# Substitutions in a nanobody against an archaeal NIPSNAP protein

The target is a NIPSNAP domain-containing protein from Archaea.

Target sequence: MAMYMLYKTTAKSSKEMDDLRVQFQEIYKRHNVDIVGFWTNADAEKEFFYMSRYENEGDYKRKVEELHSDEEYKRLTSKVKEARMDFQSTRLIPKWVAE

Starting nanobody, numbered sequentially along the chain: QVQLVESGGGLVQAGDSLRLSCAASGLDISDFDMGWFRQAPGREREFVASISDSGIPRYGTDSVKGRFAISRDNAKNTMYLQMNSLKPEDTAVYYCAATDPFLSKNFYIYWGQGTQVTVSS

Here is the predicted structure of the unmutated complex.
Amino acid sequence: MAMYMLYKTTAKSSKEMDDLRVQFQEIYKRHNVDIVGFWTNADAEKEFFYMSRYENEGDYKRKVEELHSDEEYKRLTSKVKEARMDFQSTRLIPKWVAE
Amino acid sequence: QVQLVESGGGLVQAGDSLRLSCAASGLDISDFDMGWFRQAPGREREFVASISDSGIPRYGTDSVKGRFAISRDNAKNTMYLQMNSLKPEDTAVYYCAATDPFLSKNFYIYWGQGTQVTVSS
Repeated sequence: MAMYMLYKTTAKSSKEMDDLRVQFQEIYKRHNVDIVGFWTNADAEKEFFYMSRYENEGDYKRKVEELHSDEEYKRLTSKVKEARMDFQSTRLIPKWVAE
Repeated sequence: QVQLVESGGGLVQAGDSLRLSCAASGLDISDFDMGWFRQAPGREREFVASISDSGIPRYGTDSVKGRFAISRDNAKNTMYLQMNSLKPEDTAVYYCAATDPFLSKNFYIYWGQGTQVTVSS
């Protein structure tokens, strides 16, 4: 069963977080992490959202292991933790997903 | 390839202390939030304690807080749970667990096989 993770990050600086986001997209690409989308709250520019999709829990675990073997991932996660004020994640189970 | 192995469980008397260990291999716990959960027969798994990748502890209930202490030793890649003033209601299988705090806040993806703690009256 496909597994979705919705992430919300509240940034200290929207420009700084957007710069970091761009760098993370390259890491996600090289590990084939399926990013459904990346958004900001239209009424709160410091609120960032993104959603990842995994084929199942096993796929999620494999992707976590791949990311932790990537030194640039480790470096960037450290920077994002310093650049954010808050972080939330929600595991979603699909009931219906548009094509 | 990731393994979490609990140890230190056993049979003790009420009022005794035990220290549980969770040895990790296949991951560097310095990058992970670590947690302890427990499950008694016929009951749902219960959150006991967690410790963030930066060392900030959290505890599940007021009864656990003040009696149990979670800690981590990143150099040994091991997490601990010090359990003091044990009570019969603490009897359970204790599991260690891990999650990447960048990708999840409360969804633990790696689990150990558990260690039995039995507290007799």

All structures and binding effects described here are computed predictions rather than measurements.

## Round 1: S104I

Problem: The nanobody's S104, in CDR3, only grazes target M5, Y7, Y60, F87 and S89. Is predicted binding gained or reduced with S104I?

Solution: Gained, and this variant becomes the template for further substitutions. I104 packs against target M5, Y54 and Y60 and makes a backbone hydrogen bond with Y60. Binder L103 also reaches target L67, while binder V2, F32 and K105 each lose a contact. Better nonpolar packing probably outweighs those losses.

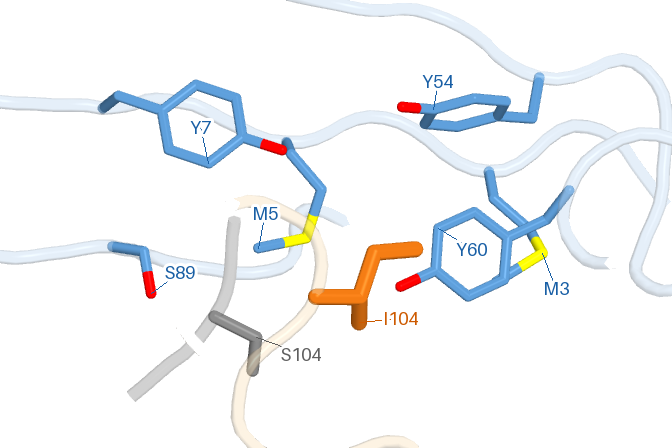
S104I near target M5, Y54 and Y60, with the old side chain gray, the new one orange and target residues blue. The close-ups each come from a single predicted structure, whose polar contacts are dashed; the discussion ignores those that don't recur across predictions.

## Round 2: F32S

Problem: F32, in CDR1, rests against target H68. Is the F32S variant predicted to bind more tightly than the template?

Solution: No, far less tightly, and it has no reliable bound pose. Serine is probably too small to replace the ring against the histidine. F32 stays.

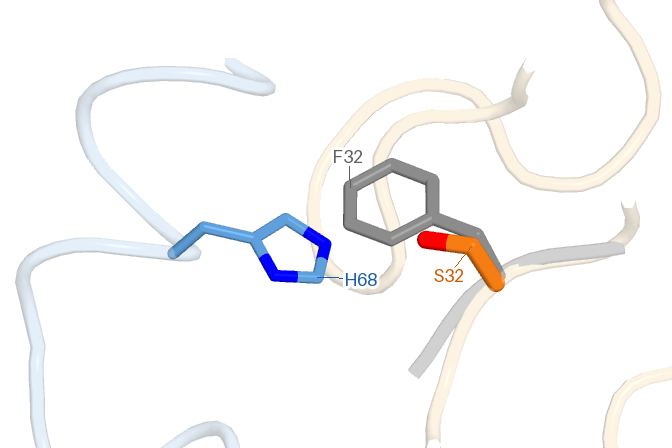
F32S laid onto the template's pose, beside target H68.

## Round 3: D53H and I104L

Problem: D53, in CDR2, forms a salt bridge with target K81, while I104 contacts target M5, Y54 and Y60. Do D53H and I104L together strengthen or weaken the modelled complex?

Solution: They weaken it greatly, leaving the nanobody's placement uncertain, and both are dropped. Histidine removes the bridge's negative charge, and leucine branches differently from isoleucine. Either could be responsible.

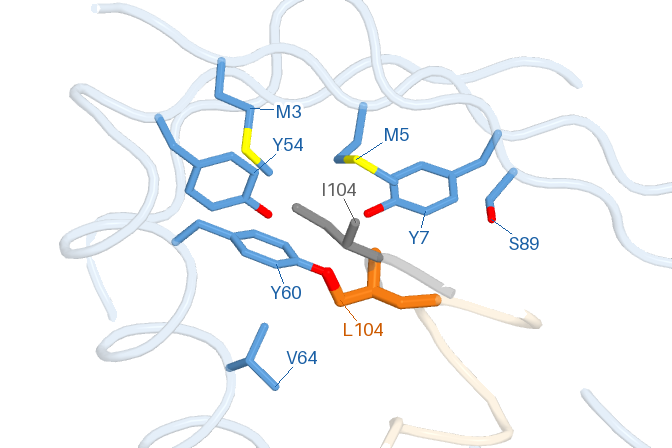
I104L among target M5, Y54, Y60 and V64.

## Round 4: I104M

Problem: I104 still sits against target M5, Y54 and Y60. Would you expect I104M to loosen the nanobody's hold?

Solution: Yes, the predicted hold loosens sharply, so I104 remains. No dependable pose emerges. Methionine is also hydrophobic, but longer and more flexible, which suggests that shape matters here.

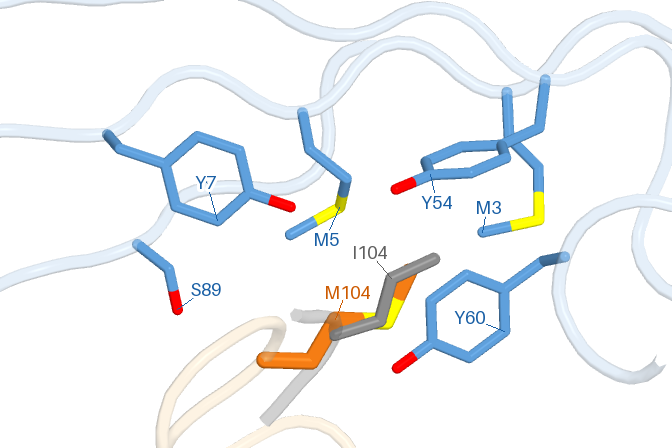
I104M near target M5, Y7, Y54 and Y60.

## Round 5: L103V and Y110I

Problem: In CDR3, L103 packs against target Y60 and L67 and has a backbone hydrogen bond with Y7. Binder Y110 brushes target K61, V64 and E65. Is computed binding gained or reduced with L103V plus Y110I?

Solution: Greatly reduced, and the template stands. With no trustworthy pose, valine's shorter reach and the missing tyrosine ring are both possible causes.

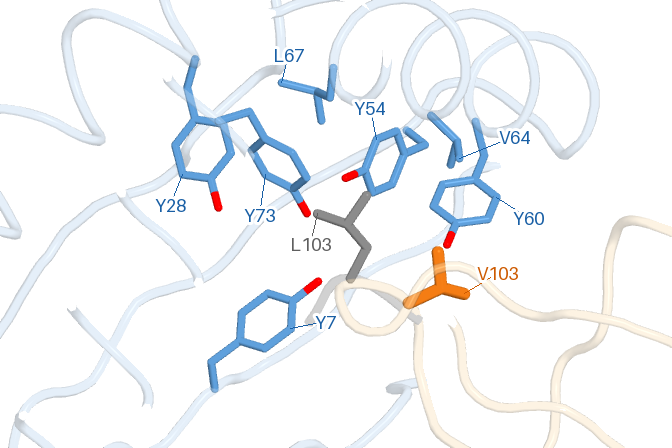
L103V laid onto the template's pose, near target Y7, Y60 and L67.

## Round 6: L103Q

Problem: L103 lies against target Y60 and L67, with its backbone bonded to Y7. Does the L103Q variant bind more tightly than the template in the prediction?

Solution: Yes, more tightly, and it becomes the template. Q103 hydrogen-bonds to target Y7, Y28 and Y73 and still touches Y60, although binder F107 loses contact with target M3. Tyrosines carry hydroxyl groups, so this aromatic site probably rewards an amide that can pair with them, as leucine's side chain cannot.

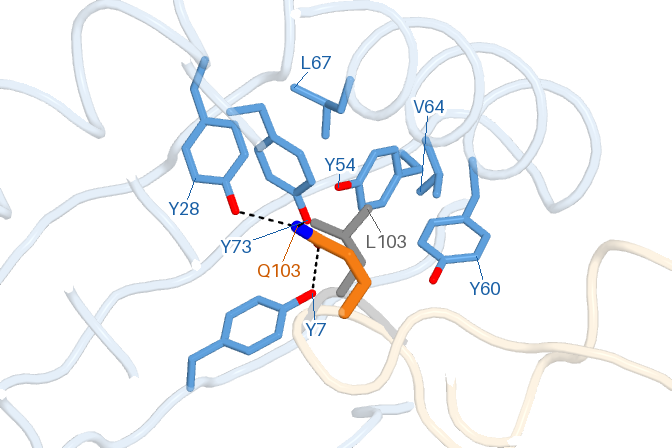
L103Q among target Y7, Y28, Y60 and Y73.

## Round 7: Y110A

Problem: In this template, Y110 leans on target E65. Does Y110A strengthen or weaken the predicted complex?

Solution: It weakens it severely, with no convincing pose, so Y110 is kept. Alanine's single methyl group probably cannot cover the surface that the ring does.

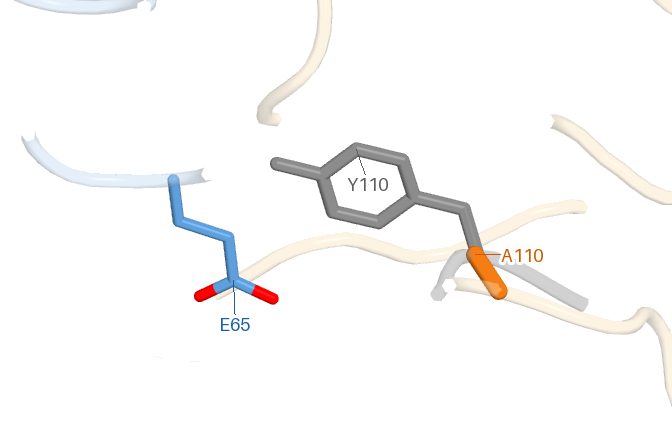
Y110A beside target E65.

## Round 8: I104V

Problem: I104 now contacts target M5 and Y60, keeping its backbone hydrogen bond with Y60. Would you expect I104V to loosen the hold?

Solution: Yes, the modelled hold is far looser, and valine is discarded. It is just one carbon smaller and may fit less snugly, but the pose is too uncertain to explain so large a drop.

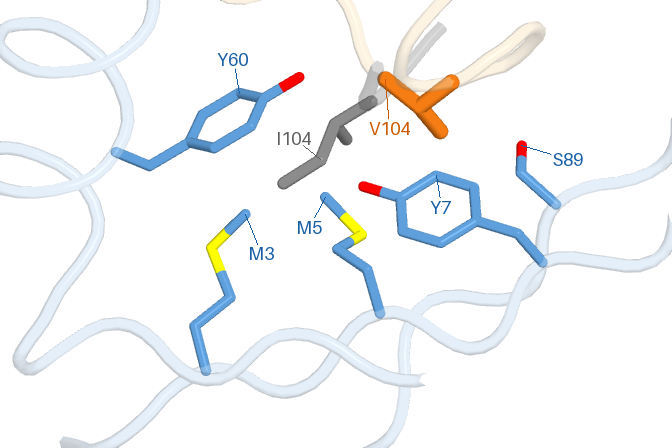
I104V near target M5, Y7 and Y60.

## Round 9: D53N and F102W

Problem: D53 pairs with target K81, and F102, in CDR3, nestles against target F24, T77 and V80. Is predicted binding gained or reduced with D53N plus F102W?

Solution: Reduced by a wide margin, and neither is kept. The nanobody cannot be placed reliably. Asparagine gives up a charge and tryptophan may crowd the site, but the two effects cannot be separated.

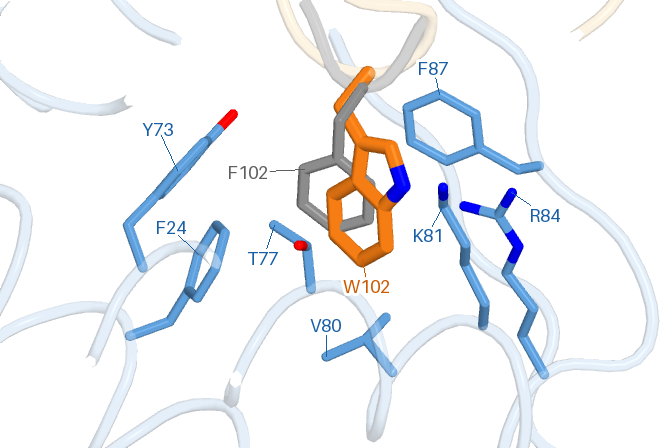
F102W laid onto the template's pose, near target F24, T77 and V80.

## Round 10: F32L and K105Q

Problem: F32 contacts target H68, while K105, in CDR3, only skims target S89. Is the variant with F32L and K105Q expected to bind more tightly than the template?

Solution: No, much less tightly, with no clear pose, so the template is unchanged. A need for the ring at position 32 would agree with round 2, though K105Q may contribute.

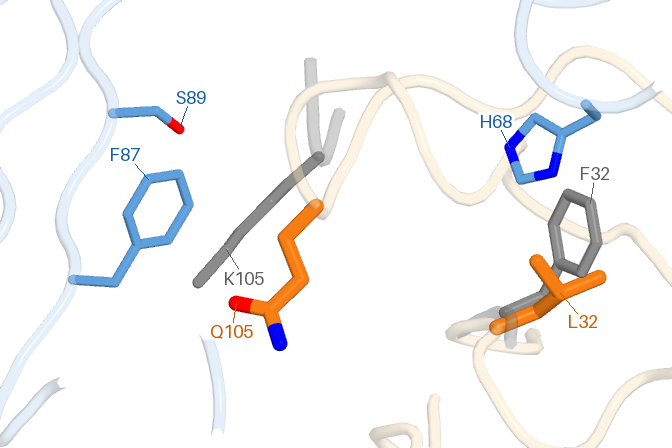
F32L and K105Q laid onto the template's pose, with target H68, F87 and S89.

## Round 11: Q103Y and Y110S

Problem: Q103 hydrogen-bonds to target Y7, Y28 and Y73, and binder Y110 rests on target E65. Do Q103Y and Y110S strengthen or weaken the computed complex?

Solution: They weaken it greatly and are set aside. The pose is unreliable. A bulky ring at 103 may disrupt the hydrogen bonds, but round 7 suggests that shrinking Y110 could be enough.

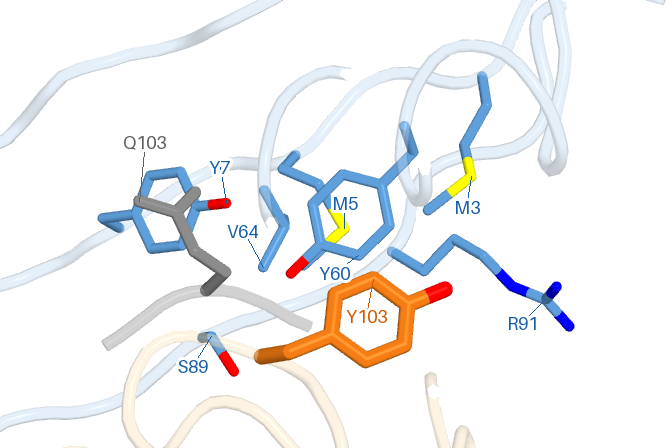
Q103Y near target M5, Y7, Y60 and V64.

## Round 12: F102E and I104S

Problem: F102 touches target F24, T77 and V80, and binder I104 touches target M5 and Y60. Would you expect F102E with I104S, which restores the starting serine, to loosen the hold?

Solution: No, the predicted hold tightens, and both enter the template. E102 lies along target T77 and K81 and forms a salt bridge with R84, while binder S104 makes only glancing contact.

Binder K105 regains its backbone hydrogen bond with target S89, and binder F107 again meets target M3. Binder Q103 now bonds to target Y7 through the backbone. The new charge pair is a plausible benefit, and serine may let the loop settle, but neither substitution is tested alone on this template.

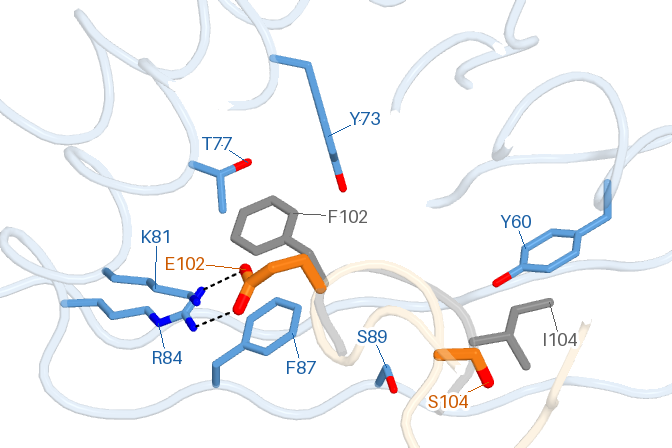
F102E and I104S with target Y60, T77, K81, R84 and S89.

## Round 13: D31V

Problem: D31, in CDR1, has no lasting contact with the target in this template. Is predicted binding gained or reduced with D31V?

Solution: Greatly reduced, so the template stands. V31 only brushes target H68, and binder Y110 loses the hydrogen bond and packing it has with that histidine in the template. The cost may therefore be indirect.

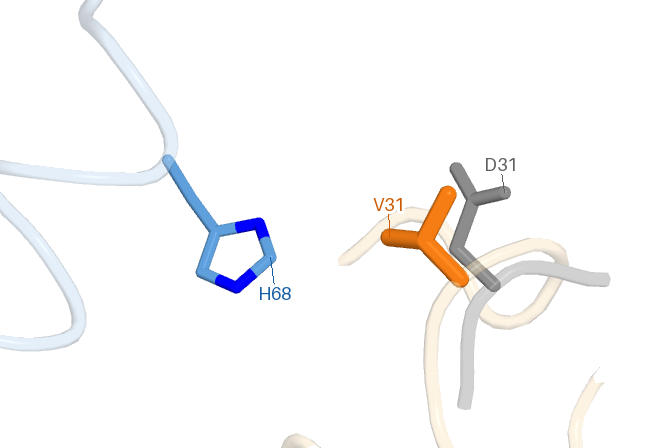
D31V beside target H68.

## Round 14: K105R

Problem: K105 makes a backbone hydrogen bond with target S89. Is the K105R variant predicted to bind more tightly than the template?

Solution: No, about as tightly, and K105 stays. R105 only grazes target S89. Both side chains are long and positive, which may explain why the exchange matters so little.

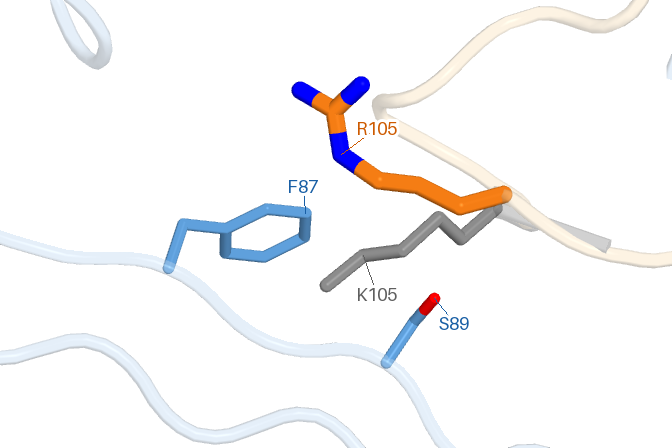
K105R near target F87 and S89.

## Round 15: Y110H

Problem: Y110 packs against target E65 and H68 and hydrogen-bonds to the latter. Does Y110H strengthen or weaken the modelled complex?

Solution: It weakens it sharply, so tyrosine remains. H110 still touches target E65 but loses both interactions with H68. The smaller ring probably cannot span the two residues.

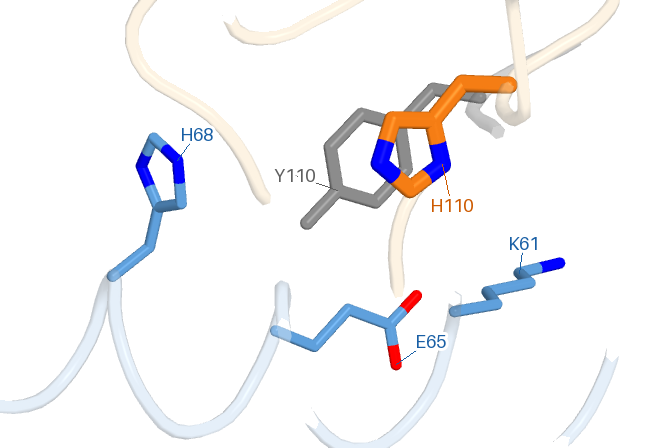
Y110H with target K61, E65 and H68.

## Round 16: D31V and D33I

Problem: Neither D31 nor D33, both in CDR1, contacts the target consistently. Would you expect D31V together with D33I to loosen the hold?

Solution: No, the predicted hold tightens, and the pair joins the template. V31 just reaches target K81 and I33 finds no regular partner, so the contacts do not explain the gain. Since D31V alone does badly on the same template, D33I makes the difference when valine is present, perhaps by changing the loop's shape. Its effect alone is unknown.

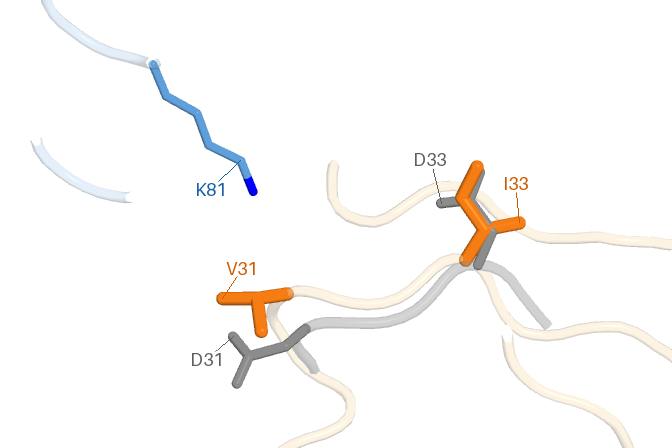
D31V and D33I with target K81.

## Round 17: D100E

Problem: D100, in CDR3, hydrogen-bonds to target H68 and Y73 and packs against the histidine. Is computed binding gained or reduced with D100E?

Solution: Heavily reduced, with no credible pose, so D100 stays. The charge is the same, so the extra carbon probably pushes the carboxylate out of position.

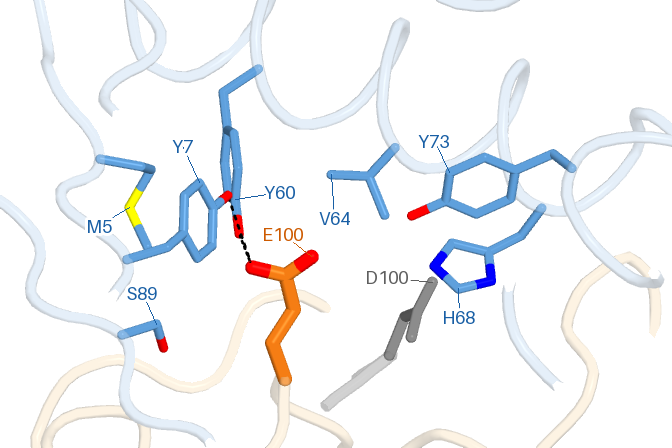
D100E with target Y60, V64, H68 and Y73.

## What this target wants

The best design is the template from round 16, predicted to bind far better than the start. It carries D31V, D33I, F102E and L103Q, with serine back at 104.

Final sequence: QVQLVESGGGLVQAGDSLRLSCAASGLDISVFIMGWFRQAPGREREFVASISDSGIPRYGTDSVKGRFAISRDNAKNTMYLQMNSLKPEDTAVYYCAATDPEQSKNFYIYWGQGTQVTVSS

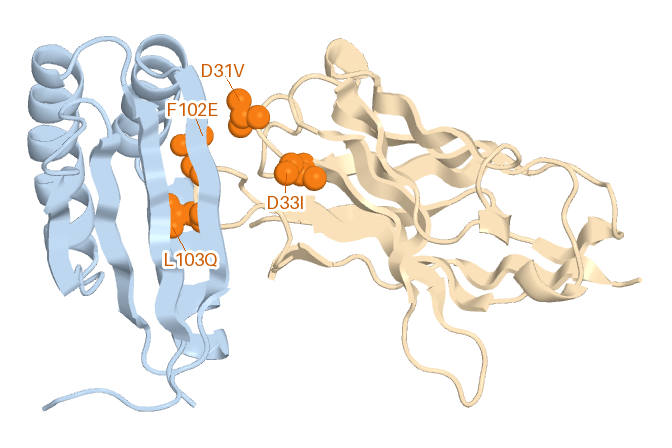
The final complex, with the target pale blue, the binder pale orange and side chains that differ from the start as orange spheres.

The predictions favor an interface carried mainly by CDR3, with well-placed polar groups: a short acid at 100 for target H68 and Y73, glutamine at 103 for the target's tyrosine cluster, and glutamate at 102, alongside serine at 104, for target R84. From CDR2, D53 adds a salt bridge to target K81.

They also favor large rings at 32 and 110, with phenylalanine against target H68 and tyrosine spanning target E65 and H68. Binder F107 and I109 pack around target Y60, though neither is varied. Position 105 accepts lysine or arginine, and valine at 31 is favored only together with isoleucine at 33.

The predictions argue against shrinking F32 or Y110, lengthening D100, or treating hydrophobic residues at 104 as interchangeable: with F102 present, isoleucine is favored there, while methionine and valine are not. Removing the charge of D53 or enlarging 102 or 103 also looks risky, though that evidence comes only from paired substitutions.